Engineer: The target is a DUF3088 domain-containing protein from Bacteroidota, with this sequence: MIQLFLLNPDFIDPKADKNGTVYYCPDCAIIEGILSYYPELRKELDIVYVDFETPRTGIVALIGEENQGSPVVIISKEETHNVDVSYFTAYGDVLFINSTTLIAKFLSEKYNVGLMHP

The starting minibinder is: QAAVPAGDLDAAIRQLIRYYAALMRIYMRIKRKNKNSGRGNKASAKILAKLKKLLRAIQRRLRALFALRRAQQQQQRRQNGSSSSRRRRRRRRQ

Predicted structure:
């Protein structure tokens, strides 16, 4: 099963400001937009929402502390049958994509949904 | 008692991450079975809720341990008196 990690919206970031401003992740919003257009994808993916504050433990557990960026797609090497993994990054027992553009490309090609317009 | 030697702190962090990973695998297996069957019964929902609470509790403990590790690392740098402190590694953010 393919895992998709997304940030929960409505987080604060003290490094951006001290006023308690509420943010969302723009890259995660792009992926949520794809899921909104093609809601059937939610049945195909194990979607995990993580908080903004590090450590993002579900991600760290799979691809290490250095790769906590979100959104991220992670697949087990044992479950790569019929998946084009040529643009995935290997880490231990898993492969991952942490590029929003490549995640969108992957979803379009794997699940035959619309392609992100250039 | 919050004081933990530096080597023991890293080991505690690694152990909790492994425990989190094992529980997350169970959580995702049950969640996947519910999606594939199209059935969400009360027993499965109850188990998923308990696992979710446990995962959150481990996450809170890990946040505390990571904060403690950062504080110990900063204190060690001050005690070493280095004026040429190395640039801190920043975790990637989205």
């Amino acid at each position: 099963m393919i895992q998709l990690f997304l940030l929960n919206p409505d987080f604060i970031d003290p490094k951006a400001d001290k006023n308690g401003t509420v943010y969302y992740c723009p890259d995660c919003a792009i992926i949520e937009g794809i899921l909104s257009y093609y809601p059937e994808l939610r049945k195909e993916l194990d979607i995990v929402y993580v908080d903004f504050e590090t450590p993002r433990t579900g991600i760290v557990a799979l691809i290490g502390e250095e790769n906590q960026g979100s959104p991220v797609v992670i697949i087990s090497k044992e479950e790569t049958h019929n998946v084009d993994v040529s643009y995935f990054t290997a880490y231990g027992d898993v492969l991952f994509i942490n590029s929003t553009t490549l995640i969108a490309k992957f979803l379009s090609e794997k699940y035959n949904v619309g392609l992100m317009h250039p | 008692q919050a004081a933990v030697p530096a080597g023991d702190l890293d080991a505690a962090i690694r152990q909790l991450i492994r425990y989190y990973a094992a529980l997350m695998r169970i959580y995702m297996r049950i969640k996947r079975k519910n999606k594939n069957s199209g059935r969400g019964n009360k027993a499965s929902a109850k188990i998923l809720a308990k696992l979710k609470k446990l995962l959150r509790a481990i996450q809170r403990r890990l946040r505390a341990l990571f904060a403690l590790r950062r504080a110990q690392q900063q204190q060690q740098r001050r005690q070493n008196g280095s004026s040429s402190s190395r640039r801190r590694r920043r975790r990637r953010r989205q």

Analyst: Every structure and binding effect here is computed rather than measured, so each is at best a plausible estimate.

Engineer: Take binder substitutions R32→M, Q59→H and R69→A. In the first helix, R32 touches target M1 and forms a salt bridge with D46. In the second, Q59 grazes target T57 and R69 pairs with E65.

Analyst: Predicted binding is much weaker, with no reliable docked arrangement. Removing positive charges opposite acidic residues is a likely cause, though the substitutions cannot be separated.

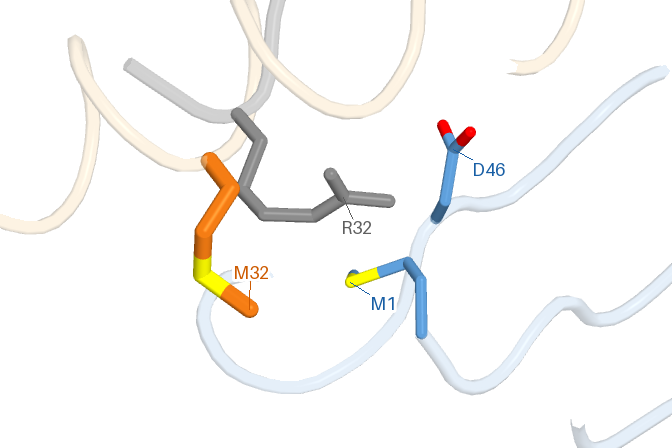
R32→M near target M1 and D46, with the old side chain gray, the new one orange and target residues blue. These views use one predicted model apiece and draw its polar contacts as dashes; the text goes by what most predictions agree on, which may be fewer bonds.

Engineer: What about I17→R and R91→H? I17, in the first helix, rests against target A61, while R91 has no regular partner.

Analyst: They leave predicted binding far weaker and the binder's placement uncertain. A long, charged arginine probably suits the small, nonpolar A61 poorly. The starting design remains the current lead.

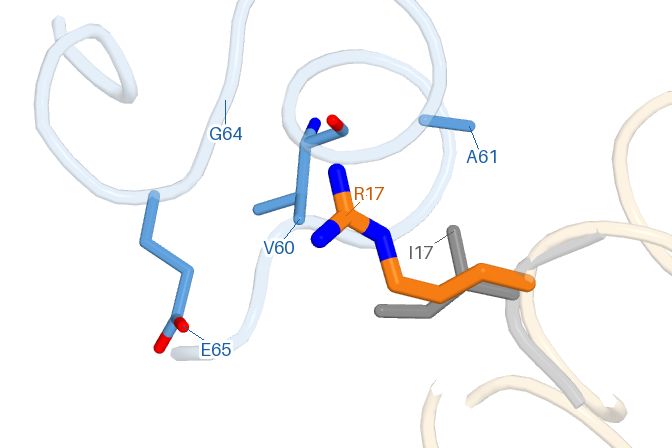
I17→R, overlaid on the earlier pose, with target V60, A61, G64 and E65.

Engineer: And R25→L with M28→R, both in the first helix? R25 makes no lasting contact, and M28 lies against target D46 and V48.

Analyst: Predicted binding is stronger, so this becomes the current lead. R28 pairs with target D46 and hydrogen-bonds to Q3 and the M1 backbone, although binder K35 loses some contact with target K43 and L45. L25 has no steady partner, but could still contribute to the gain.

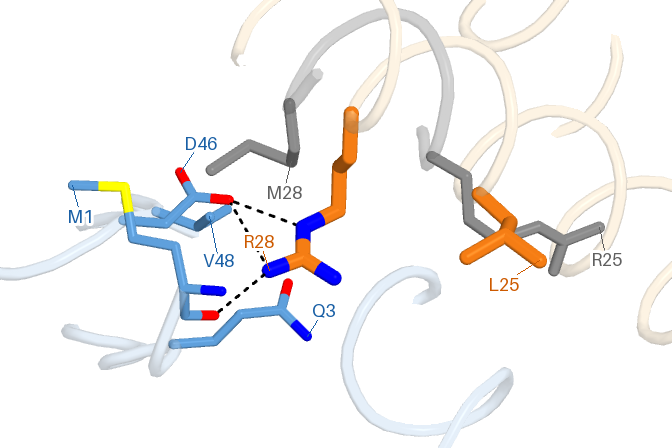
M28→R and R25→L with target M1, Q3, D46 and V48.

Engineer: Now R28→I, I30→V and K31→R. R28 has those polar links to target M1, Q3 and D46, while neither I30 nor K31 steadily touches the target.

Analyst: This mutant has stronger predicted binding and takes over as the current lead. The binder shifts: I28 sits against target M1 and D46, R31 hydrogen-bonds to the I47 backbone, and V30 stays clear. Binder L25 meets target M1, R32 pairs with D46 and K35 bonds to the R42 backbone, while binder I17 leaves target V60. The new fit may explain the gain, but no single substitution can claim it.

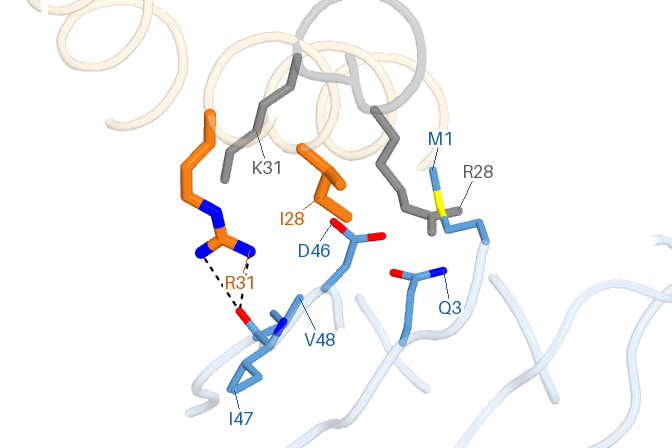
R28→I and K31→R with target M1, Q3, D46, I47 and V48.

Engineer: How do A21→V, Q59→A and R63→Y fare? A21 brushes target A61, Q59 hydrogen-bonds to T57 and the P55 backbone, and second-helix R63 pairs with E53.

Analyst: Much weaker binding is predicted, without a dependable pose. Alanine cannot make glutamine's side-chain hydrogen bonds and tyrosine lacks arginine's charge, so the hold on this target region plausibly suffers.

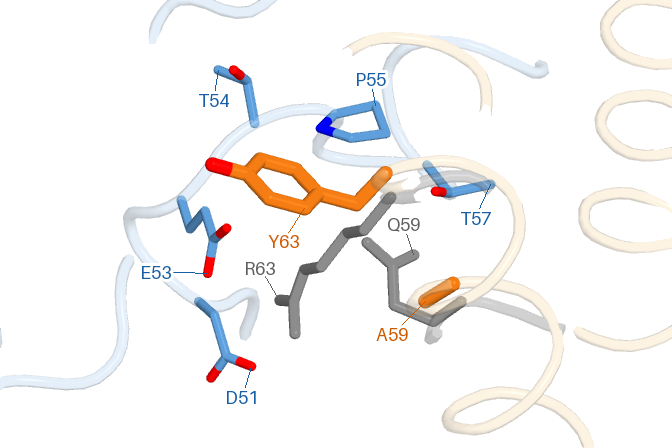
R63→Y and Q59→A, overlaid on the earlier pose, with target D51, E53, T54, P55 and T57.

Engineer: Consider R32→M with K35→M. R32 pairs with target D46, and first-helix K35 hydrogen-bonds to the R42 backbone.

Analyst: Predicted binding becomes far weaker, and no clear pose emerges. Methionine offers neither a charge nor a hydrogen-bond donor, so it presumably cannot stand in for these residues.

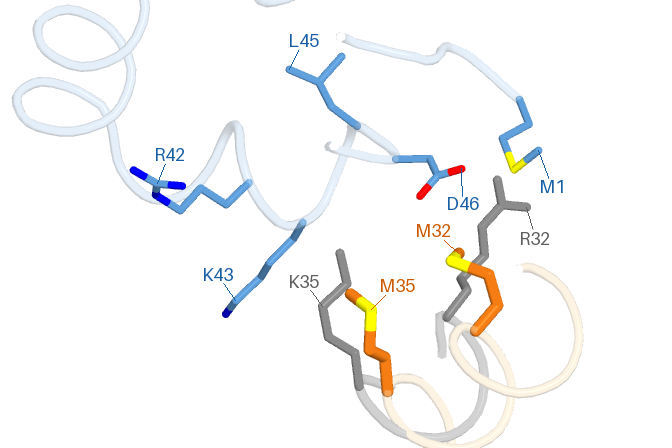
K35→M and R32→M with target M1, R42, K43, L45 and D46.

Engineer: What of R32→K and R63→I? These arginines form salt bridges with target D46 and E53, respectively.

Analyst: The result is much weaker predicted binding and no trustworthy placement. Isoleucine cannot pair with an acid. Lysine keeps the charge but lacks arginine's flat, multi-donor tip, so either substitution could be responsible.

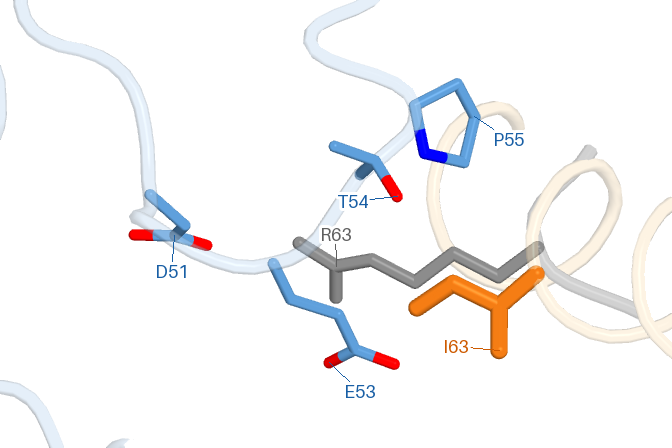
R63→I, overlaid on the earlier pose, with target D51, E53, T54 and P55.

Engineer: And K35→R alone, replacing the lysine that bonds to the target's R42 backbone?

Analyst: Predicted binding is stronger, making this the current lead. R35 only skims target R42, K43, L45 and D46, so the contacts do not explain the gain.

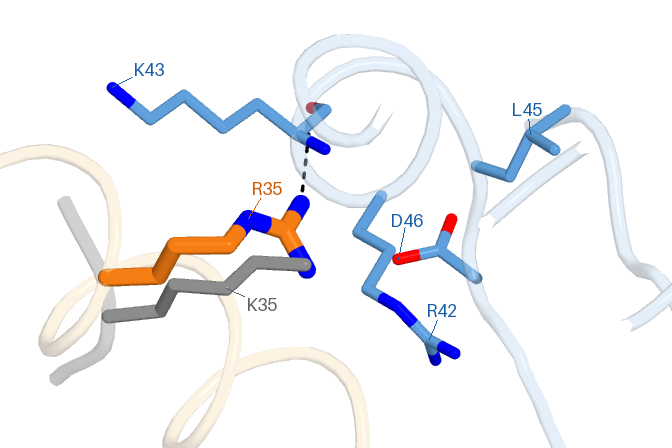
K35→R with target R42, K43, L45 and D46.

Engineer: Then R32→Q alone, at the salt bridge to target D46?

Analyst: That is enough to make predicted binding far weaker. Q32 just leans on target M1. Binder R31 switches from the target's I47 backbone to D46, while binder L25 and I28 lose M1 and D46, respectively. A neighboring arginine apparently cannot substitute for R32's salt bridge.

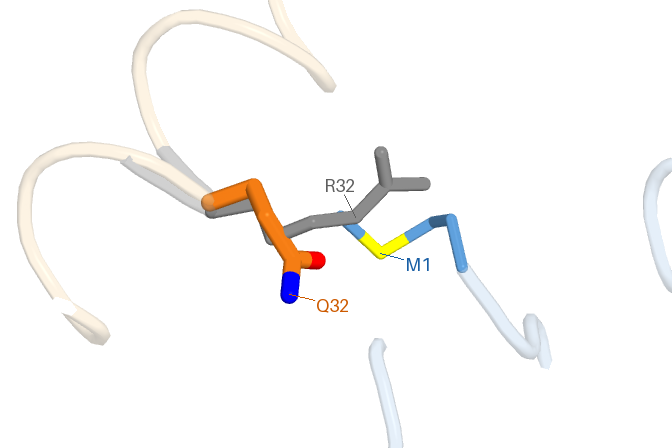
R32→Q near target M1, with the old binder overlaid on the new pose.

Engineer: Suppose R32→M comes with L62→V and F66→Y. R32 pairs with target D46. In the second helix, L62 rests on target T57, and F66 on P55 and E65.

Analyst: Predicted binding is much weaker. Y66 keeps its packing and adds a hydrogen bond to target E65, but V62 hardly reaches P55 and T57, and M32 only touches M1. Binder L25 and R63 lose target M1 and D51, respectively. The missing R32 salt bridge could account for much of this.

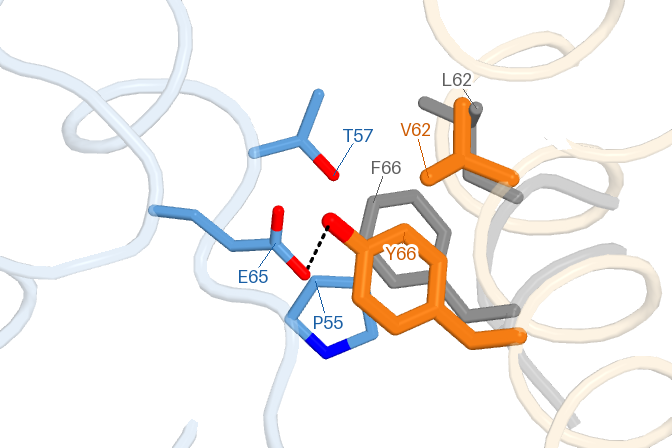
F66→Y and L62→V with target P55, T57 and E65.

Engineer: How about I17→Y, R92→D and Q94→N? I17 touches target A61, and the others, at the binder's C-terminal end, have no stable partners.

Analyst: Weaker binding is predicted. Y17 spreads over target T57, V60 and A61, and N94 reaches C25, D27 and R56. However, binder Q59 loses its hydrogen bonds and L62 leaves target T57. The bulky ring may be crowding them out.

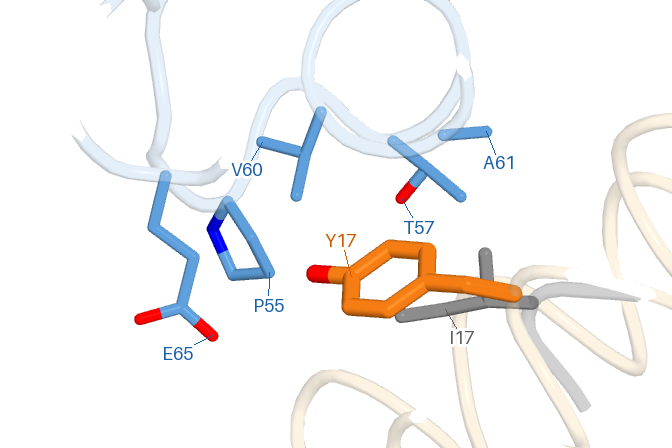
I17→Y with target P55, T57, V60, A61 and E65.

Engineer: What happens with A2→D, F66→V and R93→S? F66 covers target P55 and E65, while the other two lie near the binder's ends without steady contacts.

Analyst: Predicted binding comes out weaker. V66 retains target P55 but loses E65, and D2 and S93 remain unengaged. Valine is probably too short to span the surface the ring covers.

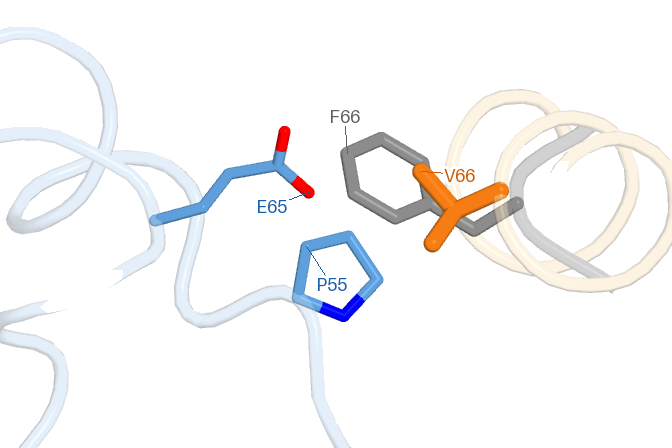
F66→V with target P55 and E65.

Engineer: Take I17→Y with M24→L. I17 meets target A61, and M24, further along that helix, meets V48.

Analyst: This mutant is predicted to bind more weakly. L24 touches target F5 instead, and Y17 covers T57, V60 and A61. Binder R63 gains contacts with target P55 and the E53 backbone, but Q59's hydrogen bonds and L62's packing vanish, again suggesting crowding.

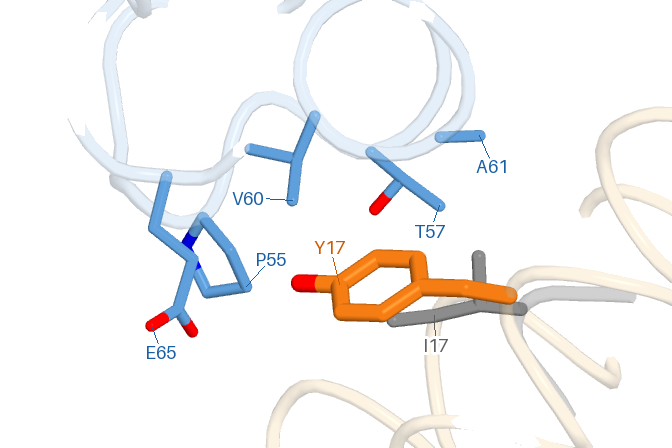
I17→Y with target P55, T57, V60, A61 and E65.

Engineer: And R32→M, R35→Y and R63→H? R32 pairs with target D46, R35 skims R42, K43, L45 and D46, and R63 pairs with D51 and E53.

Analyst: Predicted binding is far weaker, with no convincing docked structure. Histidine is shorter than arginine and mostly neutral, so both helices likely lose charge pairing with the target's acids.

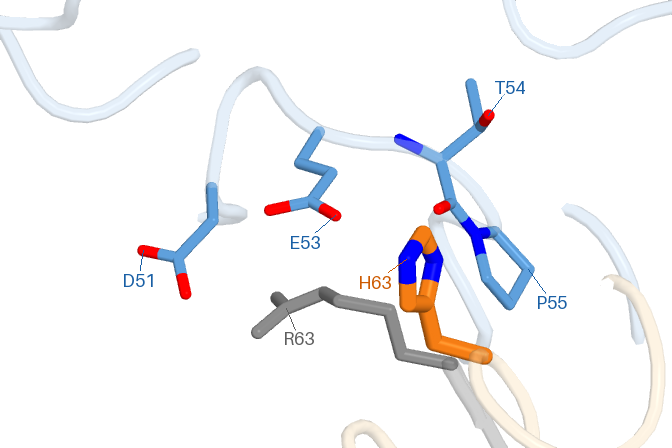
R63→H, overlaid on the earlier pose, with target D51, E53, T54 and P55.

Engineer: Consider I17→Y, R31→D and F66→Y. I17 touches target A61, R31 bonds to the I47 backbone, and F66 lies on P55 and E65.

Analyst: Together they give weaker predicted binding. Y66 adds a hydrogen bond to target E65, but D31 has no steady partner and may be repelled by D46. Y17 again reaches target T57 as binder Q59 and L62 lose it.

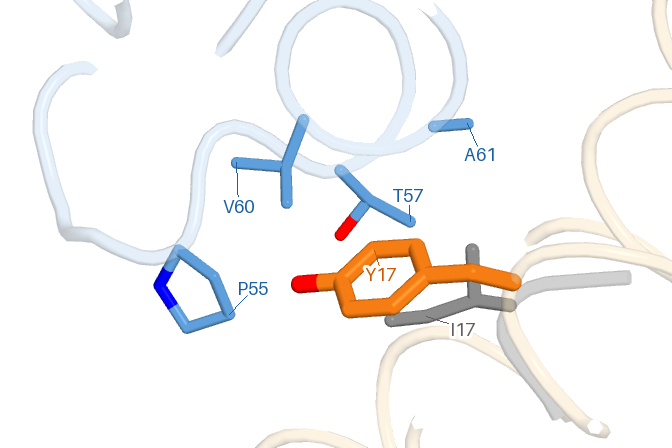
I17→Y with target P55, T57, V60 and A61.

Engineer: What about I17→Y, opposite target A61, with Q73→K, at a second-helix position lacking regular contact?

Analyst: Predicted binding is weaker here too. K73 finds no partner, and Y17 covers target T57, V60 and A61. Binder L62 keeps its contact, but Q59's hydrogen bonds go, which may be the more important loss.

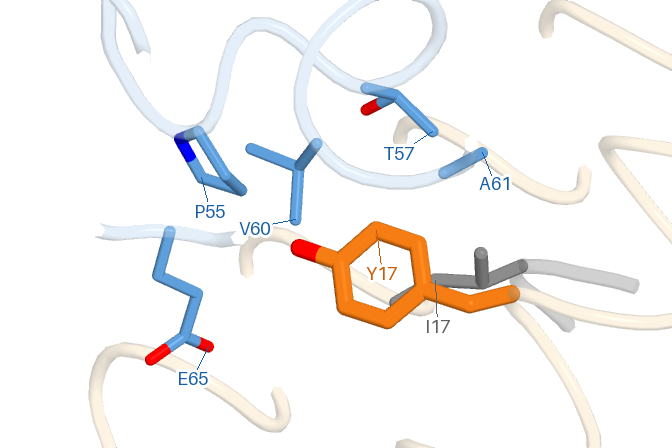
I17→Y with target P55, T57, V60, A61 and E65.

Engineer: And I17→Y by itself, replacing the isoleucine against target A61?

Analyst: On its own, it makes predicted binding weaker. Y17 covers target T57, V60 and A61, while binder Q59 loses its bonds to T57 and P55, and L62 loses T57. Binder R63's added contacts evidently do not compensate. A larger side chain can touch more of the target yet apparently displace more useful interactions.

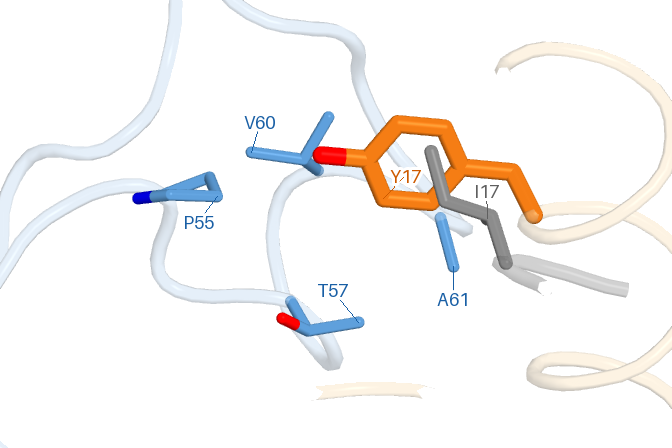
I17→Y with target P55, T57, V60 and A61.

Engineer: How does I28→K do? I28 sits against target D46 and V48.

Analyst: Much weaker binding is predicted. K28 pairs with target D46 and hydrogen-bonds to Q3, but the binder shifts. Binder R32 loses D46, R31 moves to it from the I47 backbone, and L25 leaves M1. Arginine at position 28 was part of an earlier gain, so charge alone is an unlikely explanation. In this setting, lysine seems to compete with R32.

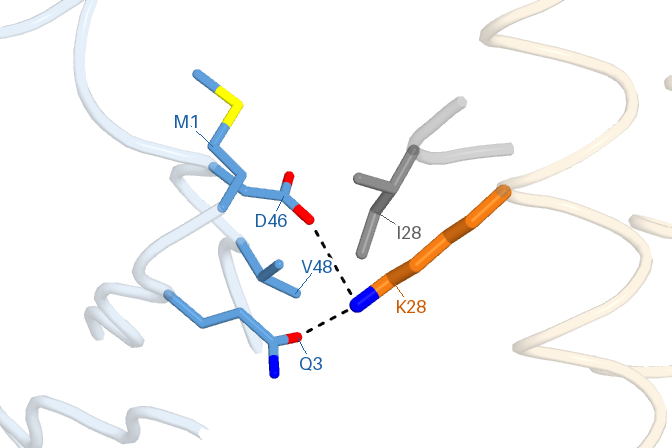
I28→K with target M1, Q3, D46 and V48.

Engineer: What of I26→R in the first helix, with S83→T and R92→D in the second? None has a steady target contact.

Analyst: Predicted binding is essentially unchanged, and the current lead stays. The new residues also make no lasting contacts, which probably explains the tolerance.

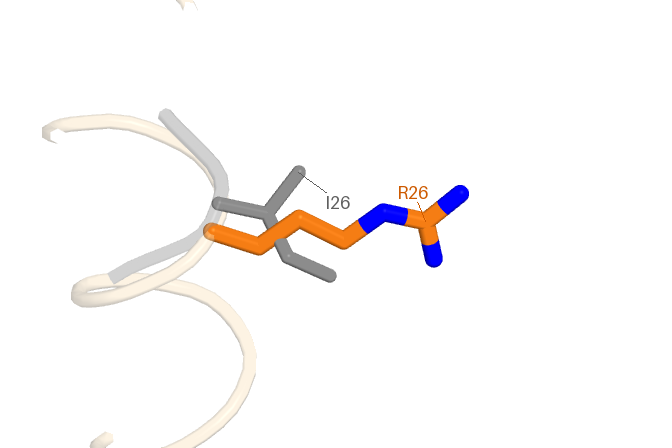
I26→R, with no target residue close enough to be drawn.

Engineer: Which design is best overall?

Analyst: The current lead, carrying R25→L, M28→I, I30→V, K31→R and K35→R. Its predicted binding is far stronger than the starting design's, and its interface is modelled with confidence. Its sequence is: QAAVPAGDLDAAIRQLIRYYAALMLIYIRVRRKNRNSGRGNKASAKILAKLKKLLRAIQRRLRALFALRRAQQQQQRRQNGSSSSRRRRRRRRQ

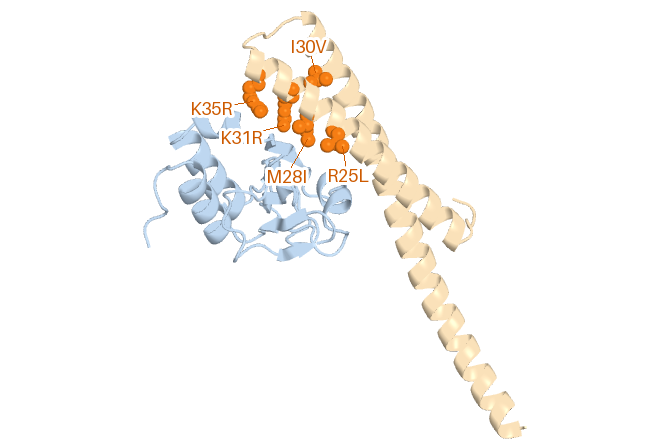
The final complex, with the target pale blue, the binder pale orange and side chains that differ from the start as orange spheres.

Engineer: So what does this target want from a binder?

Analyst: The predictions favor arginines facing its acids, with nonpolar packing alongside. The clearest case is binder R32 opposite target D46, as every mutant replacing it has much weaker predicted binding. Binder R63 pairs with target D51 and E53, and R69 with E65, though these were changed only alongside other residues. Arginine is also favored at binder position 35, for unclear reasons, and at 31, where it bonds to the target's I47 backbone.

For packing, the favored design puts binder L25 on target M1, M24 and I28 on V48, and an aromatic ring at 66 over P55 and E65. Around target T57, it keeps binder Y20 and L62 in contact and Q59 hydrogen-bonded, with a compact I17 against target A61.

The predictions argue against removing the interface arginines, putting tyrosine or probably arginine at binder position 17, shrinking 66, or placing lysine at 28. A new contact appears worthwhile only when it leaves the important existing ones intact.